Nanobody design against a Rufibacter STAS/SEC14 domain protein

Let us begin with a phenylalanine. It sat on a helix of our target, a STAS/SEC14 domain-containing protein from Rufibacter, with acidic residues along the same helix and a stretch of beta strand nearby. The starting nanobody was modelled right over its ring. All the structures and binding outcomes here came from computation, and none was measured.

The target sequence: MIIHSGIVTLDFDPDTEILVTEMPDVSHLAAPEVGFCLDVILDSIRGFHVEGLLLDATQSPEGAGDGANGDLARKFTEELGSTCVRKVARIGTADALGMQEAAQPQTIARPFFRDFATKPEGMRWLMDK

The starting nanobody: QVQLQESGGGLVQAGGSLRLSCAASERHVRVYLWGWFRQAPGREREFLAQIKSDDGSTYYAESVKDRTTISRDNAKNTVYLEMNNLNADDTGIYFCAAAFSDRDDTRKISLYWGQGTQVTVSS

The predicted pose of the binder on its target:
Amino acid sequence: MIIHSGIVTLDFDPDTEILVTEMPDVSHLAAPEVGFCLDVILDSIRGFHVEGLLLDATQSPEGAGDGANGDLARKFTEELGSTCVRKVARIGTADALGMQEAAQPQTIARPFFRDFATKPEGMRWLMDK
Amino acid sequence: QVQLQESGGGLVQAGGSLRLSCAASERHVRVYLWGWFRQAPGREREFLAQIKSDDGSTYYAESVKDRTTISRDNAKNTVYLEMNNLNADDTGIYFCAAAFSDRDDTRKISLYWGQGTQVTVSS
Repeated sequence: MIIHSGIVTLDFDPDTEILVTEMPDVSHLAAPEVGFCLDVILDSIRGFHVEGLLLDATQSPEGAGDGANGDLARKFTEELGSTCVRKVARIGTADALGMQEAAQPQTIARPFFRDFATKPEGMRWLMDK
Repeated sequence: QVQLQESGGGLVQAGGSLRLSCAASERHVRVYLWGWFRQAPGREREFLAQIKSDDGSTYYAESVKDRTTISRDNAKNTVYLEMNNLNADDTGIYFCAAAFSDRDDTRKISLYWGQGTQVTVSS
């Protein structure tokens, strides 16, 4: 059976408290579908005690996202502020998810966002206490 | 092999009600989150509603929340959408989506979209 595209893969390790996520290729998804993928990640964060989040966007081609995803990224970042997540490692281009640098919220500097070219680099940073 | 099957589409009179269902065909899965989307001819795909499987909490798109209800039945792995007071702008293809895991491996959660069901609102 052919499975519909848009699979979000989530892998939580309770020993490290890191949730590793892989976004699908979003070039074929409308902005609301990208938002639903992010909401799945938020639901998982609230269902597990997640302190570190890895967002792997490498399945999307460079430039696959657009400005319409900016509101989704802002909402996602705001929602994370109410969770236990302390660090977010973004792998791949921020443009694919419409995510902007969000390291400086207006009142509380949590979570900290950092971009990496590879998953191992992001994981090393998330594990660094 | 998870399949999402929408049903309840077809022709609806203006001012009438739409009642859709969507079932996951595989019994070895646990659904965590359901969603409904639609796409009208010549328009972008639109989010309508979502519901968490565990506590039933819901979120609705502002444009439809006053006339839309999402619900689910965990025993049947089924989500429902009810929308009232339909008009021509509600014509389109309606899609369900689900976030789920294999009951034997709950550490990986996958998201699938259904193929959609056509809804046509007559004047």

Residues are numbered sequentially along each chain, with no antibody scheme. That phenylalanine was target F36, and around it the binder gathered L33 from CDR1, A97 and L111 from CDR3, and F37 and W113 from the framework. Binder R45 formed a salt bridge with target E33, and binder K52 another with target D43. Each step edited the best design so far, which I will call the baseline.

The first step combined L33S, K108Y and S110G. Binder L33 had rested against target F36 and D39. In CDR3, K108 had no lasting contact, and S110 only grazed target I7. The variant ranked far worse, and no reliable bound arrangement emerged. Losing the leucine beside the ring may have mattered, as may the flexibility of glycine, but the effects could not be separated.

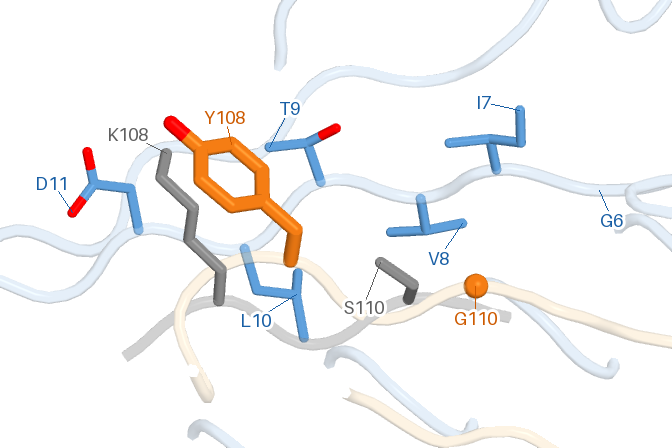
Binder edits K108Y and S110G beside target G6 through D11, with old side chains in gray, new ones in orange and target residues in blue. Here and below, any dashes link polar atoms that lie close in one sampled model; the discussion ignores those that don't recur across predictions.

Back on the starting design, the next step was K108L alone, at that CDR3 lysine with no steady partner. Predicted affinity was far lower, and the nanobody could not be placed with confidence. The contacts did not explain this. Perhaps the lysine supported the shape of the loop, or its charge suited an acidic target.

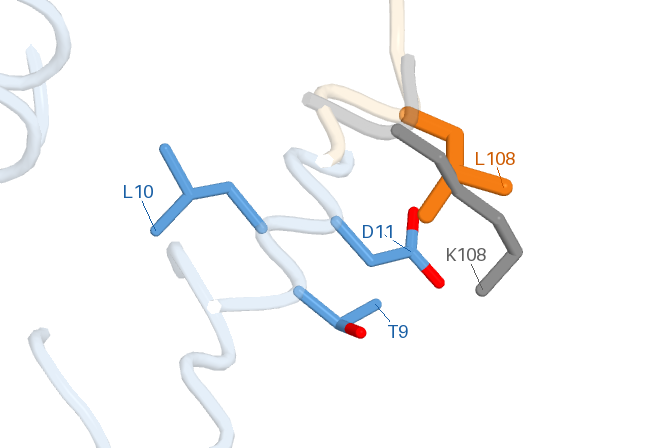
Binder edit K108L near target T9, L10 and D11.

Then came L33R, K52R and I109F together. L33 had touched target F36 and D39, K52 in CDR2 had paired with target D43, and I109 in CDR3 had lain against target L10 and V40. This design came out behind in the prediction. Both arginines formed salt bridges with D43, and R33 still touched F36. The new F109 met target L10 and F48 and made a backbone hydrogen bond with L10, but left V40. Crowding two arginines around one aspartate, or losing that V40 packing, may have outweighed the gains.

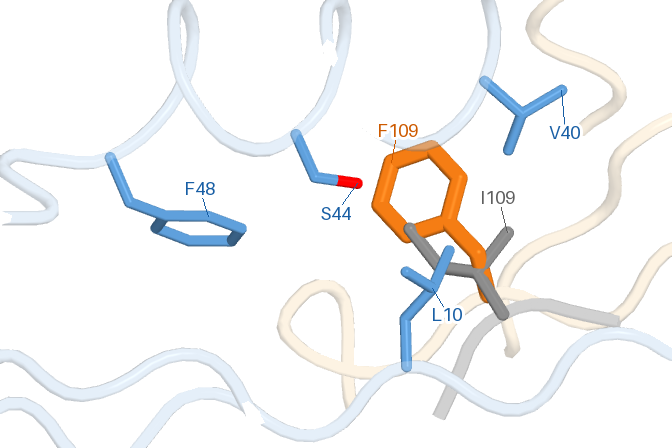
Binder edit I109F among target L10, V40, S44 and F48.

With the baseline unchanged, L111K replaced a CDR3 leucine that had nestled among target V8, F36, C37 and V40. It ranked far worse and gave no trustworthy complex. Those four residues formed a greasy patch, and burying a charge there without a partner was probably costly.

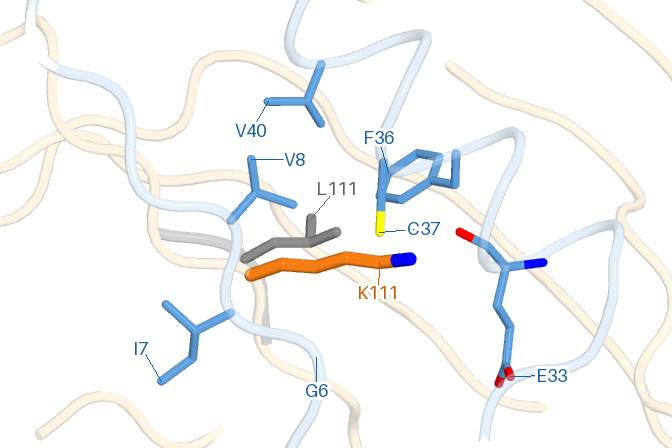
Binder edit L111K, overlaid on the baseline pose, with target V8, F36, C37 and V40.

L111Q put a neutral amide in place of the same leucine, facing the same patch. Predicted affinity was again far lower, and the binding arrangement was uncertain. So charge alone was unlikely to be the trouble. A polar side chain also has to give up water on burial, and this patch seemed to offer little in return.

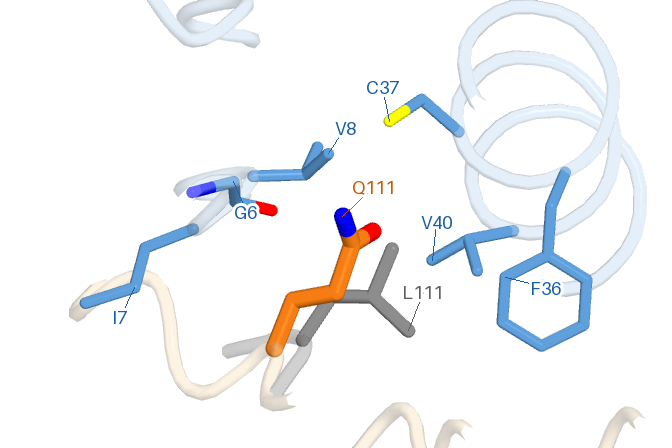
Binder edit L111Q, overlaid on the baseline pose, with target V8, F36, C37 and V40.

The following step, R107S, shortened a CDR3 arginine that had hydrogen-bonded to the backbone of target F12. The variant came out far behind the starting design in the prediction, with no dependable pose to inspect. Serine presumably lacked the reach for that bond, and the edit also removed a positive charge near target D11 and D13.

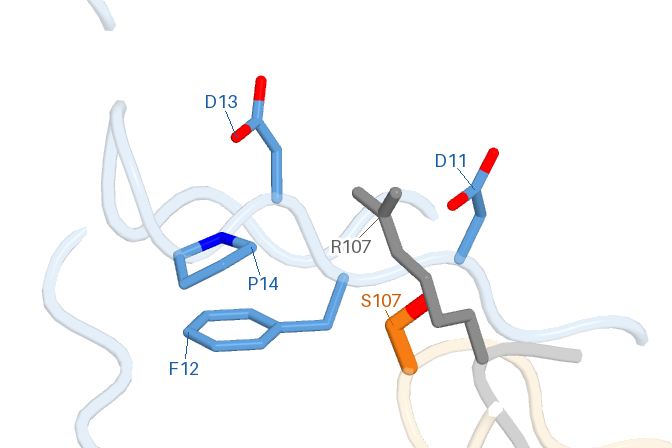
Binder edit R107S near target D11, F12, D13 and P14.

Now we move to CDR2 and Y59R, where the tyrosine had only brushed target K75. This design ranked far better and became the baseline. R59 formed a salt bridge with target D39. Elsewhere, binder Y32 gained packing and a hydrogen bond with target D43, and binder R45 reached target P32, while binder W113 lost its packing against target S5. The likely reason was that a nearly idle position now supplied a long, positive side chain to the acidic helix.

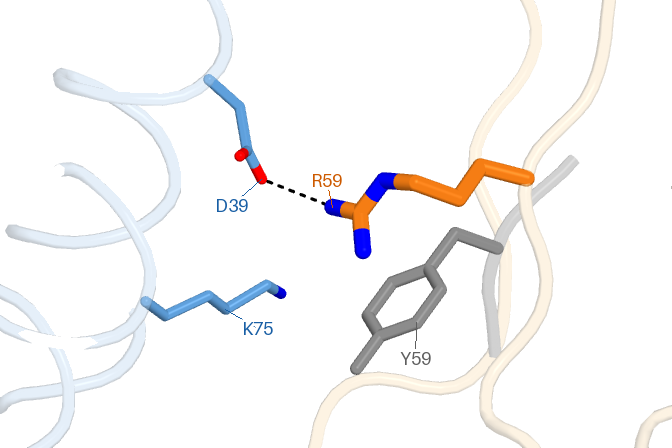
Binder edit Y59R with target D39 and K75.

On that baseline, L33R was tried by itself. The leucine had been touching target F36, D39 and V40. Predicted affinity was far lower. The arginine kept F36 and made a salt bridge with target D43, but the nanobody shifted, and binder Y32 lost its hold on D43. I would infer that this position needed compact hydrophobic packing more than it needed another ion pair.

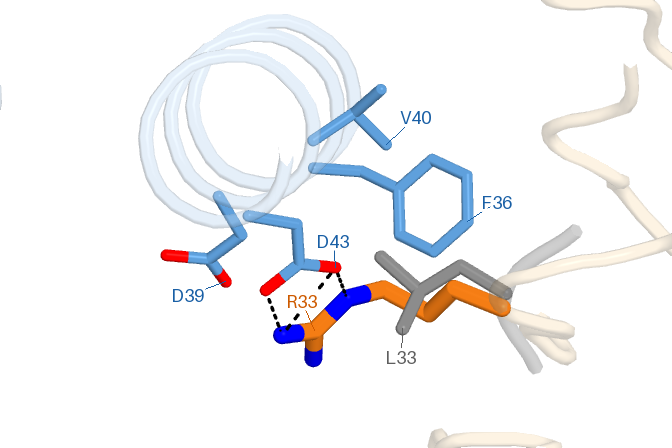
Binder edit L33R with target F36, D39, V40 and D43.

Next, R59G removed the side chain that had paired with target D39. The design ranked worse, so the arginine stayed. Glycine made no lasting contact, and the contacts of binder Y32 with target D43 disappeared, although binder W113 gained a backbone hydrogen bond with target H4. This supported the idea that the salt bridge was useful in itself, beyond any benefit of removing the tyrosine.

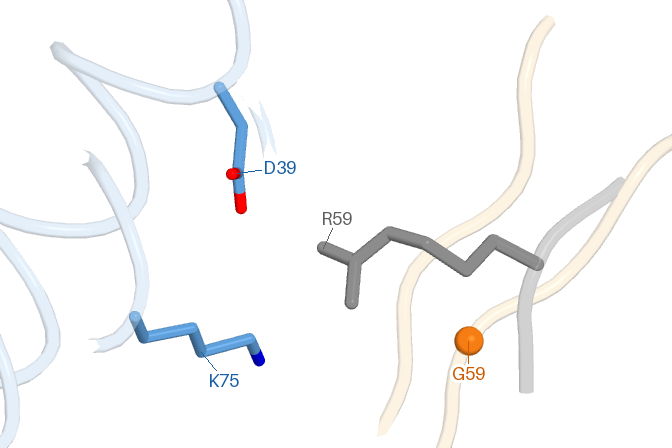
Binder edit R59G with target D39 and K75.

K52D then reversed the charge of the CDR2 lysine that had leaned on target D43 and formed a salt bridge with it. The variant came out ahead in the prediction, and the baseline now carried both K52D and Y59R. D52 still touched D43, placing two negative charges close together, and binder L33 gained contact with D43 too. These contacts did not readily explain the gain. The shorter side chain may have allowed a closer fit, but that is a guess.

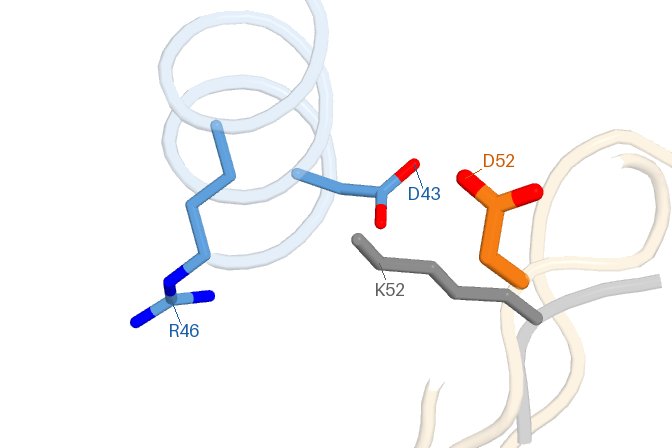
Binder edit K52D with target D43 and R46.

The next step joined two reversions, D52K and R59Y, with D104S in CDR3. D52 had sat against target D43, R59 had paired with target D39 while lying near target R46, and D104 had no steady partner. Predicted affinity was far lower. K52 recovered its salt bridge, but Y59 merely grazed target K75, the pose moved, and binder L33 lost target D39 and D43. Undoing two favorable edits probably accounted for much of this, though the share of D104S remained unknown.

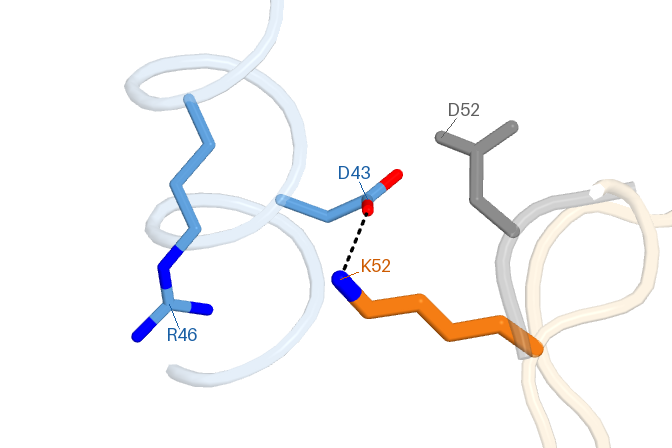
Binder edit D52K with target D43 and R46.

D54S changed a CDR2 aspartate that had made no lasting contact with the target. The ranking was essentially unchanged, and the baseline kept D54. Serine found no partner either, as one would expect of a position outside the interface.

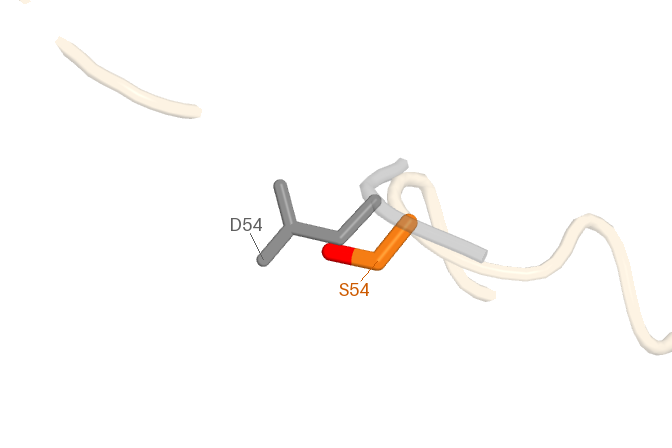
Binder edit D54S, with no target residue near enough to draw.

With L111S we return to the leucine among target V8, F36, C37 and V40, whose backbone by now also bonded to target S5 and G6. The design ranked far worse. Serine hydrogen-bonded to the backbone of V8, but the hydrophobic packing was gone, and binder W113 lost hydrogen bonds to target I3 and S5. As with lysine and glutamine, a polar residue apparently could not stand in for leucine.

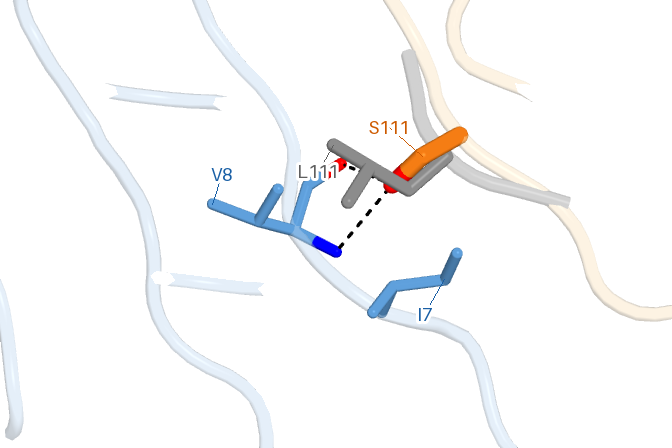
Binder edit L111S beside target I7 and V8, with the baseline binder overlaid on the variant's pose.

Another step brought together Y32N in CDR1 with F100I and R103P in CDR3. In this baseline Y32 only skimmed target D43, and the other two had no steady contacts. Predicted affinity was higher, and all three edits were carried forward. The new residues engaged the target no more than the old ones had. However, binder Q50 gained a hydrogen bond to target D39, and binder S110 gained packing and a hydrogen bond with target H4, while binder L111 lost target V40. The effect was probably indirect, through loop shape, and no single edit could be credited.

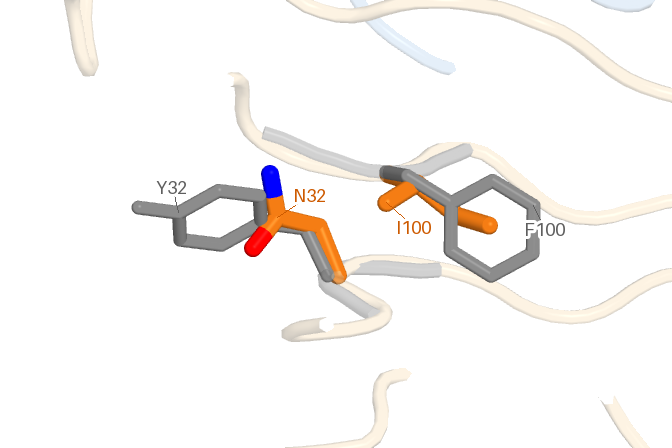
Binder edits Y32N and F100I, with no target residue near enough to draw.

Then A97M, A99M and Y112K were made together in CDR3. A97 had sat against target F36, A99 had lightly touched target F36 and V40, and Y112 had rested on target H4. The variant came out far behind in the prediction and could not be positioned reliably. The methionines may have overfilled the space around F36, or losing the aromatic contact with H4 may have hurt.

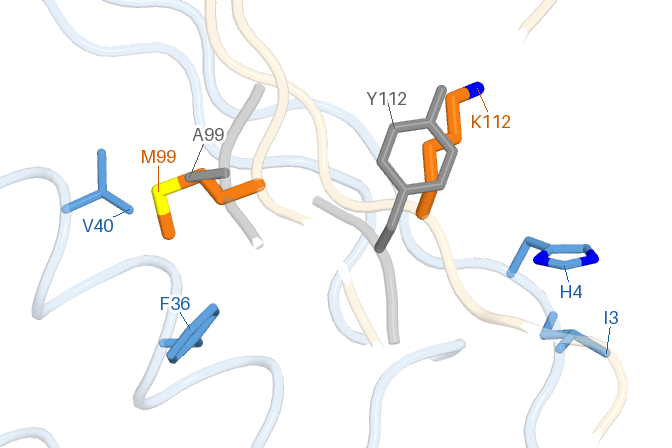
Binder edits A99M and Y112K with target I3, H4, F36 and V40.

The best design overall therefore carried Y32N, K52D, Y59R, F100I and R103P. It ranked far better than the start, and its interface was predicted with confidence.

Its sequence: QVQLQESGGGLVQAGGSLRLSCAASERHVRVNLWGWFRQAPGREREFLAQIDSDDGSTRYAESVKDRTTISRDNAKNTVYLEMNNLNADDTGIYFCAAAISDPDDTRKISLYWGQGTQVTVSS

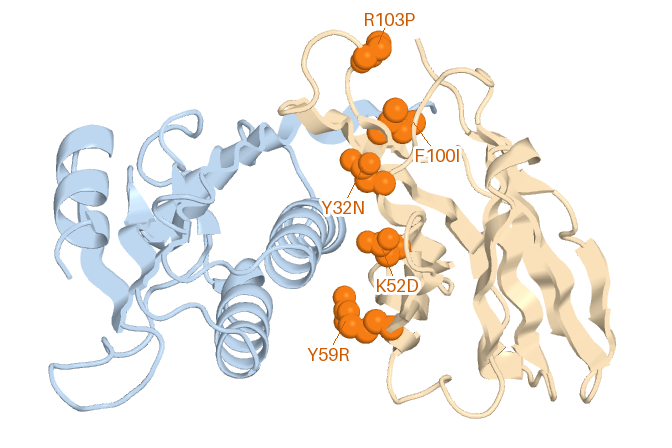
The whole final complex, with the target in pale blue, the binder in pale orange and side chains that differ from the start as orange spheres.

So what did this target want? The predictions favored a hydrophobic center around target F36, with leucines at binder positions 33 and 111, the aromatic F37 and W113, and probably small residues at 97 and 99. Beside it, binder R107, I109, L111 and W113 made backbone hydrogen bonds along the target's strand residues from I3 to L10, and I109 packed against target L10 and V40.

Around that center, the best model set arginines against acids: binder R59 with target D39, the best supported pairing, along with binder R45 with target E33 and binder R107 with target D11. Charge matching had its limits, since aspartate ranked better than lysine at binder position 52, right beside target D43. The predictions argued against polar residues at binder position 111, arginine at 33, serine at 107 and leucine at 108. In short, they favored adding a salt bridge from the rim while leaving the hydrophobic center intact.